Side-chain swaps in a minibinder against a bacterial phage infection protein

The surface that the binder covers on this bacterial phage infection protein has two parts. One is a helical patch rich in alanine and glycine, edged by glutamates. The other lies toward the C-terminus, where leucines and methionines lead into a proline-containing loop and a polar helix. The binder, a 72-residue minibinder, meets both mainly through its first and third helices.

Target sequence: MARVGELDGSALPADLQTLWKTFSTPPRDFTNQVRVLAHSPDAFRHLYGLIEALRSSPSLSPRLIEIAVVTTSRVNACPYCVGHHGAALAAHGLEPETIENILEPDVPGLSEKERLVRDYARLVSERAWGIRDSVFEDLSKHFDEREIVELTVRIGLCTLFNKFNQALQIDAETSLMTMLSGSGLEAGEGMPTSPARTNDKTSREEAQ

Starting binder sequence: GLSRAEKIFNYVSSAAEEALNKNDKEEMEKIAAYIKKEIEKLENSGNNSEEDEDLKMFLRKLNYVLYARLKQ

Predicted complex (target, then binder):
């Protein structure tokens, strides 16, 4: 149960209705988070607006971003964020065992580049003040300065939402399609947004 | 009529939602096994339409959700 009331889109100015819809319907449905953030139209506008801006001009692959986001969310112990972003990372081909154990230093299934992103996201999340120069030397072998800055922004933005969701006790949504929705940080398309509910006998027989 | 991908999507989403809502772990395991087989078929075909890629991404997401719930 969230610590504050859950608002609907009517609480927001007309010019925020598109952002409301984007983040409250599949494939980027974070309804329970969205309904709480709506208490602050300025925060709503600029946080979700930033997500949309980064999504529309991406410098990093969605898979790398989801590795960073799942890592950050596990360090910050945000089950809401792990649920949404874990599913998104699985869509990019990472095995469930790797996703569940992403903080294990030797977890299989990550490339050298991906392991570096995982390690960086962990360091930023745990103790950003203590990151050694050699970490940035290694990052620079794979990433340019824009990419390093945007990666760091995404980890920080993830941390903001991790703390927000935990402090205000944002509950996981119960609809399957919402559980499977990625964050607004996911670039890409083509995911079904809702099942067609039919009397398909094959589907019903296999379910019984 | 519905494509094969749409039929699989409808079956799996409906069956998984029911199993998750009931916390029916035996049914979750059956659905996960079905999903893994379908993912393998899609990967082995080598020729992936946009609809098949969409289905594969959906099945991977659902496989993770079931895996995580079964570990609880």

All structures and outcomes here are computed from predicted interfaces, not measured. Each mutant is compared with the parent, the best design up to that point, which is initially the starting binder. Swaps always refer to binder residues.

The first mutant is p.Ser14Val + p.Tyr67Met. Ser14, in the first helix, has no lasting contact, while Tyr67, in the third, lies against the target's Pro96, Glu97 and Glu100. The mutant is predicted to bind worse. Val14 just reaches the target's Ala196, Met67 only grazes Pro96, and binder Tyr64 loses its hydrogen bonds to the target's Arg74 and Glu100. A new salt bridge from binder Lys71 to Glu100 apparently cannot compensate. A flexible methionine may cover this patch less well than a flat ring.

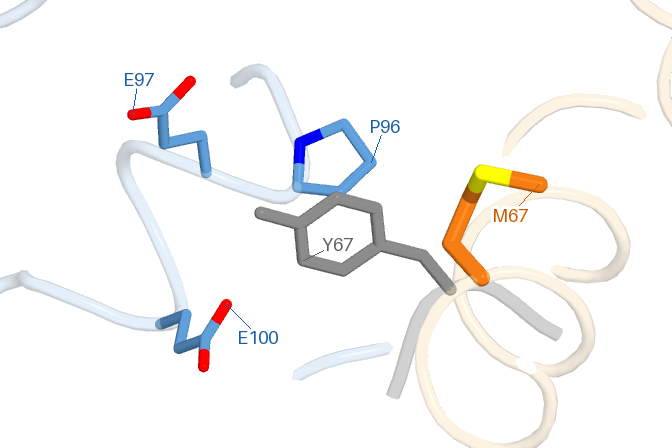
The p.Tyr67Met swap beside target Pro96, Glu97 and Glu100, with the old side chain gray, the new one orange and target residues blue. Dashes in these pictures mark polar contacts in a single prediction; the discussion ignores those that don't recur across predictions.

In p.Met57Gln + p.Tyr67Val, the same tyrosine is replaced along with Met57, a third-helix residue resting on the target's Ala91. Predicted affinity falls. Gln57 hardly meets Ala91, and Val67 keeps Pro96 but reaches neither glutamate. Both swaps reduce contact, so either could be responsible.

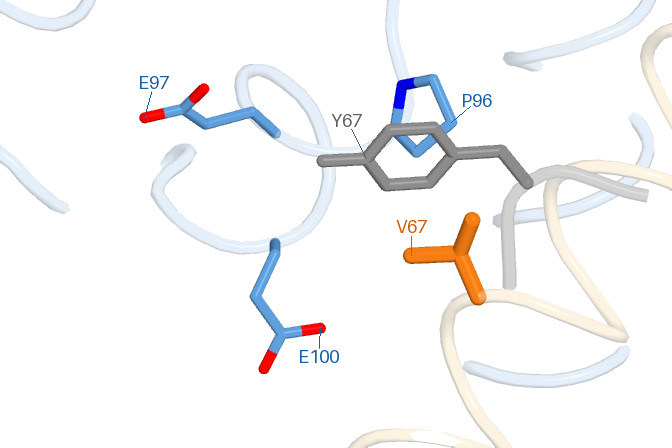
The p.Tyr67Val swap with target Pro96, Glu97 and Glu100.

The mutant p.Tyr34Ile + p.Tyr67Lys again exchanges the ring over Pro96 and the glutamates, together with Tyr34, which has no steady target contact from the second helix. It underperforms in silico. The binder shifts, Ile34 stays clear of the target, and Lys67 contacts only Pro96. Although lysine could pair with a glutamate, it does not here, suggesting that opposite charge is no substitute for the ring's shape.

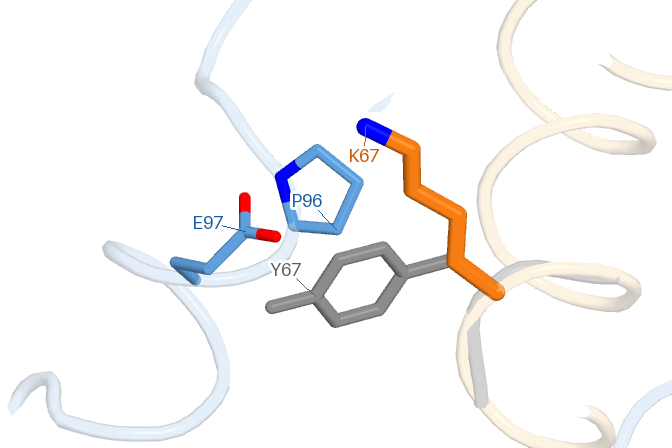
The p.Tyr67Lys swap near target Pro96 and Glu97, with the old binder laid onto the new pose.

Both swaps of p.Lys7Arg + p.Phe9Met fall in the first helix, where Lys7 brushes the target's Ser203 and Phe9 sits against its Met177, Pro192 and Ser194. Predicted affinity is about the same. The binder repositions, Arg7 forms a salt bridge with the target's Glu206, and Met9 makes no lasting contact. The gain may offset the loss, or neither may matter much.

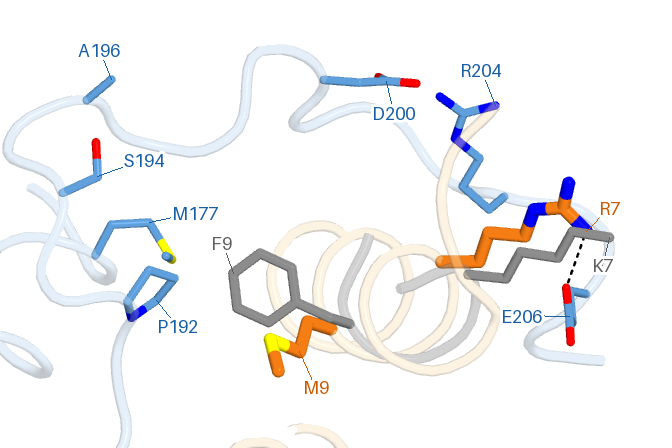
The p.Phe9Met and p.Lys7Arg swaps with target residues including Met177, Pro192, Ser194 and Glu206.

Next, p.Lys61Leu + p.Leu62Ser alters neighbors in the third helix. Lys61 lies along the target's Ala87, Ala91 and Leu180, hydrogen bonding to the Leu180 backbone, and Leu62 lightly touches Leu176 and Leu180. By the model, this mutant is less likely to bind. The binder moves, Leu61 retains only Ala87, and Ser62 scarcely reaches Leu180. A polar serine is plausibly a poor partner for the target's leucines, though the branched Leu61 may also fit badly.

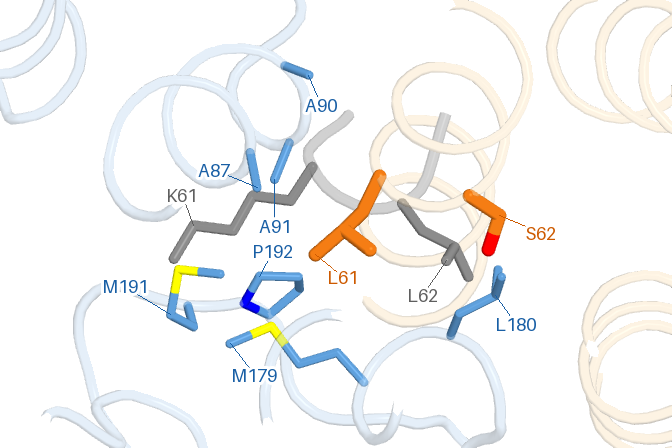
The p.Lys61Leu and p.Leu62Ser swaps with target residues including Ala87, Ala91 and Leu180.

The pair p.Phe9Trp + p.Tyr67Glu replaces the ring beside the target's Met177 and Pro192 and the ring over its Pro96, Glu97 and Glu100. Predicted affinity falls sharply. The model cannot place this binder with confidence, so there are no contacts to interpret. Repulsion between Glu67 and the target's glutamates is a reasonable guess, as is crowding by the larger tryptophan.

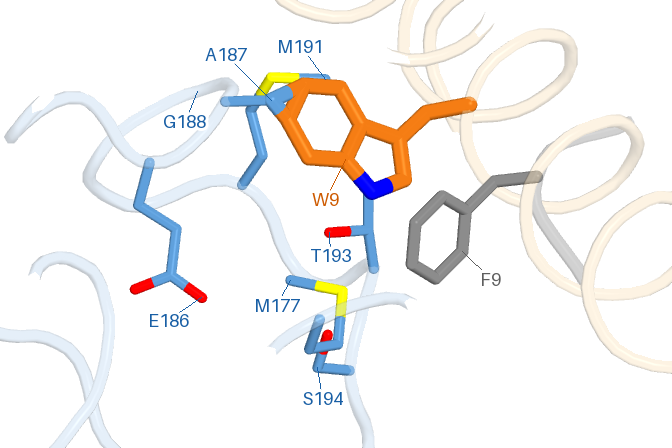
The p.Phe9Trp swap with target residues including Met177, Met191 and Ser194.

In p.Glu27Leu + p.Tyr67Lys, the swap of the tyrosine at the Pro96 patch is joined by one at Glu27, a second-helix residue away from the target. The mutant is predicted to bind far worse. Lys67 again keeps only Pro96, Leu27 touches no target residue, and the displaced binder loses first-helix contacts with the target's Leu176, Ser194 and Pro195. The contacts do not clearly explain why this drop exceeds that of the earlier Lys67 mutant.

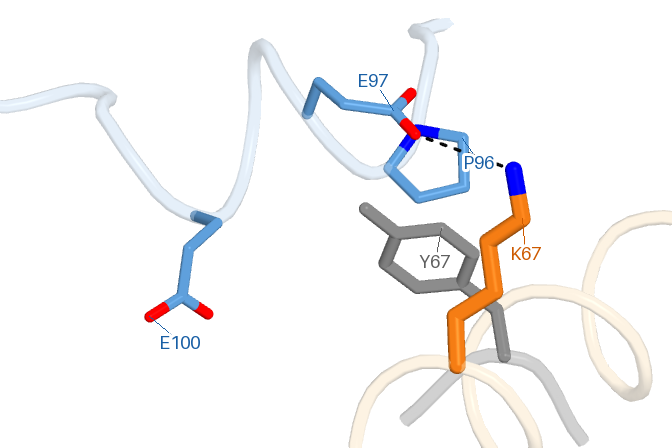
The p.Tyr67Lys swap with target Pro96, Glu97 and Glu100.

The mutant p.Leu2His + p.Leu62Ile changes Leu2, in a loop off the interface, and Leu62, at the edge of the target's Leu176 and Leu180. It is about as likely to bind as the parent, by the model. His2 remains out of contact. Ile62 sits more firmly against both leucines, but the binder shifts and its Phe9 leaves the target's Met177 and Ser194, perhaps canceling the gain.

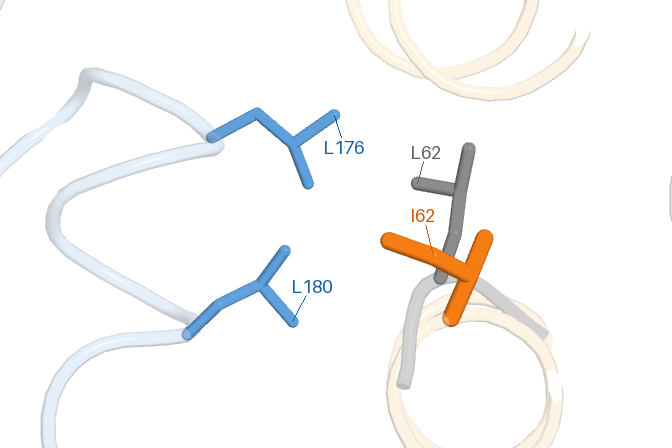
The p.Leu62Ile swap with target Leu176 and Leu180.

With p.Ala16Glu + p.Arg60Met, the residues exchanged are Ala16, which grazes the target's Leu176 from the first helix, and Arg60, which extends from the third across Ala90, Ala91 and Gly93. This mutant underperforms badly in silico, and no reliable binding arrangement emerges. Glu16 would put a charge beside a hydrophobic leucine, and Met60 cannot offer hydrogen bonds to the target's backbone carbonyls. Either might contribute.

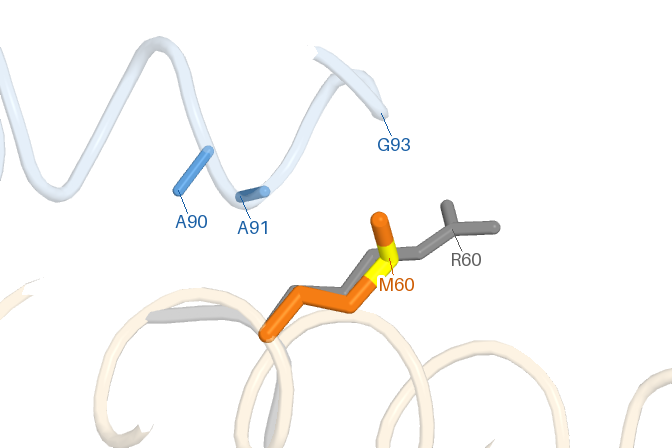
The p.Arg60Met swap near target Ala90, Ala91 and Gly93, with the mutant laid onto the parent's pose.

The single swap p.Ser14Asp replaces a first-helix serine that has no steady target partner. Predicted affinity barely changes. Asp14 comes just within reach of the target's Arg197 without forming a salt bridge, while a few contacts elsewhere lapse. The position seems too peripheral for its charge to count.

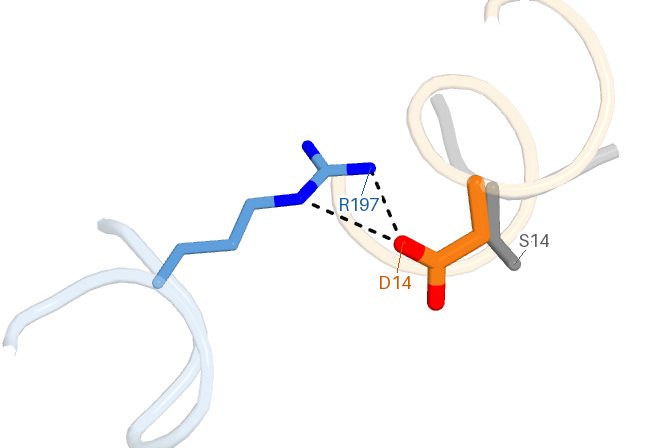
The p.Ser14Asp swap with target Arg197.

Taken alone, p.Lys7Arg replaces the lysine that skims the target's Ser203. The mutant performs much like the parent in silico. Arg7 holds no lasting contact, so its earlier salt bridge to Glu206 is not dependable. This also suggests that the accompanying p.Phe9Met cost little in that mutant.

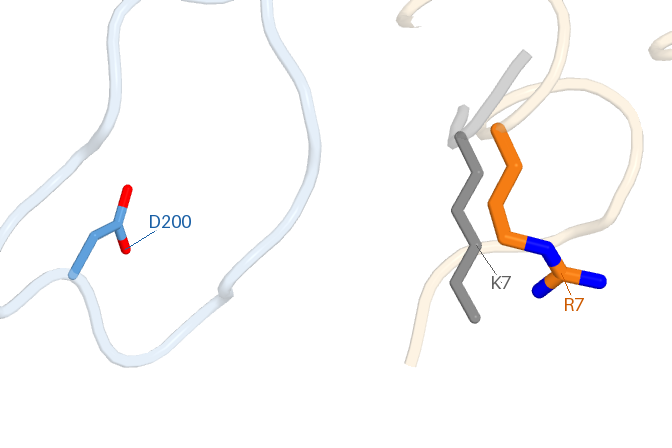
The p.Lys7Arg swap with target Asp200.

In p.Tyr11Arg + p.Ala16Leu, the first helix exchanges Tyr11, which rests on the target's Ser203, and Ala16, at the margin of Leu176. It is predicted to bind about equally well. Arg11 finds no partner, whereas Leu16 settles against Leu176. As the binder shifts, its Val65 gains the target's Met179 and its Tyr64 loses the hydrogen bonds to Arg74 and Glu100. Added hydrophobic contact may balance the lost polar interactions.

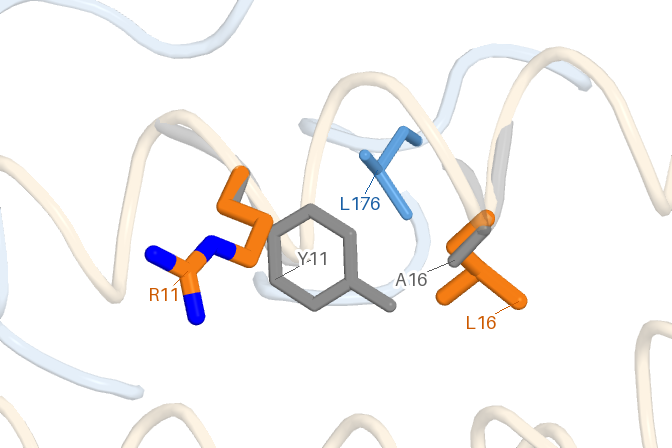
The p.Tyr11Arg and p.Ala16Leu swaps with target Leu176, the old binder laid onto the new pose.

The mutant p.Asp54Asn + p.Arg60Gln involves the third helix, where Asp54 meets the target's Gly190 and Arg60 spans Ala90, Ala91 and Gly93. Predicted affinity rises, and this mutant becomes the parent. Asn54 stays on Gly190 and Gln60 touches only Ala91, so added contact does not explain the gain. Neutral amides may be cheaper to withdraw from water against these uncharged residues, while still able to hydrogen bond. Neither swap is tested alone.

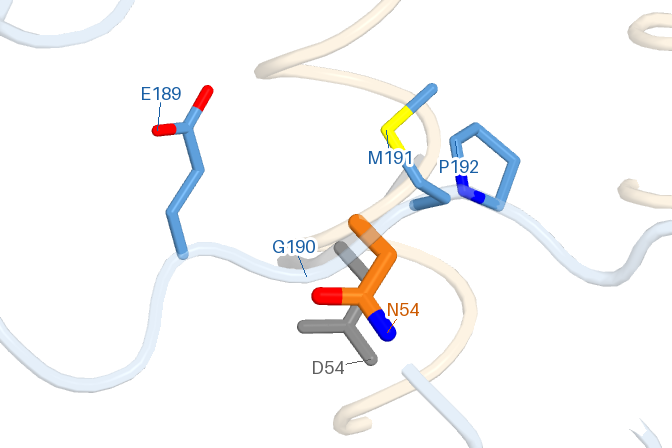
The p.Asp54Asn swap with target Glu189, Gly190, Met191 and Pro192.

On this background, p.Glu51Leu + p.Asn54Gln replaces Glu51, a third-helix residue without steady target contact, and lengthens the amide lying on the target's Gly190. Predicted affinity holds roughly level. Leu51 brushes the target's Met191, and Gln54 reaches from Glu189 to Met191, hydrogen bonding to the Gly190 backbone. Extra contact with a probably flexible loop may be worth little, and the parent keeps Asn54.

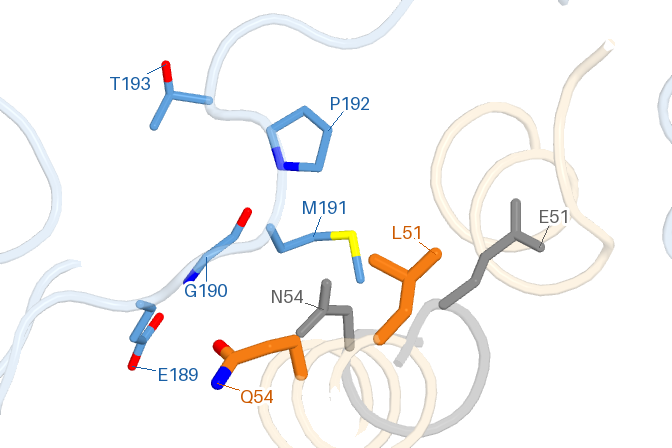
The p.Asn54Gln and p.Glu51Leu swaps along the target loop from Glu189 to Thr193.

The swaps in p.Glu17Gln + p.Lys61Ala concern Glu17, in the first helix, which touches the target's Leu176 and hydrogen bonds to its backbone, and Lys61, which does the same at Leu180 while lying over Ala87 and Ala91. The mutant outperforms the parent in silico and replaces it. Gln17 keeps the Leu176 interactions and adds a hydrogen bond to the target's Thr174 backbone, as an amide can both donate and accept. Ala61 gives up the Leu180 bond but contacts Ala87 and Met191, while binder Asn54 gains Pro192 and Leu62 gains Leu176. A small residue at 61 may let the surfaces close in a way leucine did not, though the credit cannot be divided between the swaps.

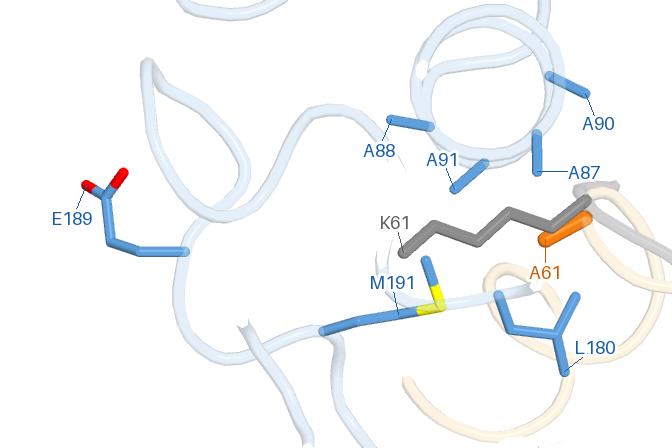
The p.Lys61Ala swap with target residues including Ala87, Ala91, Leu180 and Met191.

The swap p.Leu62Val shortens the side chain that now rests on the target's Leu176. By the model, the mutant is more likely to bind, and it is carried forward. Val62 lies against Leu180 instead. Given the earlier mutants with serine and isoleucine, a compact hydrophobic residue seems to suit this space, although those had a different parent and additional swaps.

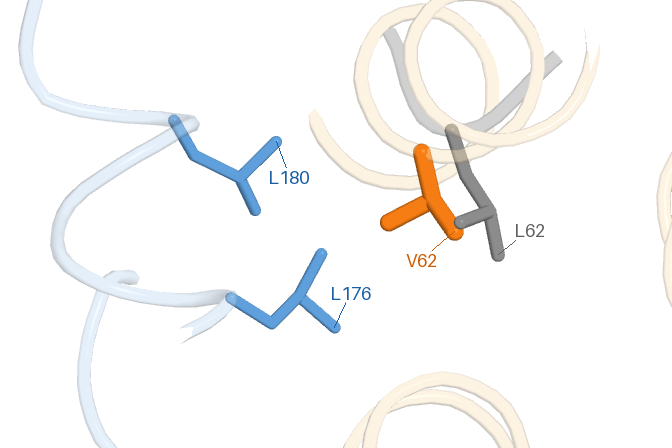
The p.Leu62Val swap with target Leu176 and Leu180.

This last mutant is the best design overall, carrying p.Glu17Gln + p.Asp54Asn + p.Arg60Gln + p.Lys61Ala + p.Leu62Val. It is predicted to bind far better than the starting binder, and its interface is modeled with confidence.

Final binder sequence: GLSRAEKIFNYVSSAAQEALNKNDKEEMEKIAAYIKKEIEKLENSGNNSEEDENLKMFLQAVNYVLYARLKQ

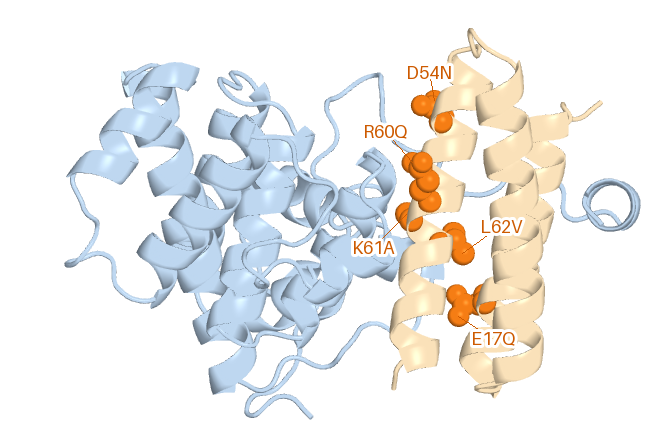
The final complex, with the target pale blue, the binder pale orange and side chains that differ from the start as orange spheres.

The predictions favor a binder whose third helix carries most of the interface. Tyr67 covers the target's Pro96, Glu97 and Glu100, and every mutant replacing it fares worse, although always alongside another swap. Tyr64, which lies across the helical patch and hydrogen bonds to the target's Arg74, and Phe58, against Met177, Leu180 and Pro192, are also central but never varied. Nearby, the predictions favor methionine at 57 over the target's Ala91, alanine at 61 against Ala87 and Met191, and valine at 62 against Leu180.

Where the binder faces target backbone or loop, the favored residues are neutral amides: Gln17 at Thr174 and Leu176, Asn54 at Pro192, and Gln60, which in the final model hydrogen bonds to the backbone of Ala90 and Ala91. Binder positions 7, 11 and 14 appear more tolerant. The predictions argue against losing the ring at 67 and, less certainly, against a charge at 16, a polar residue at 62, methionine at 60 or leucine at 61.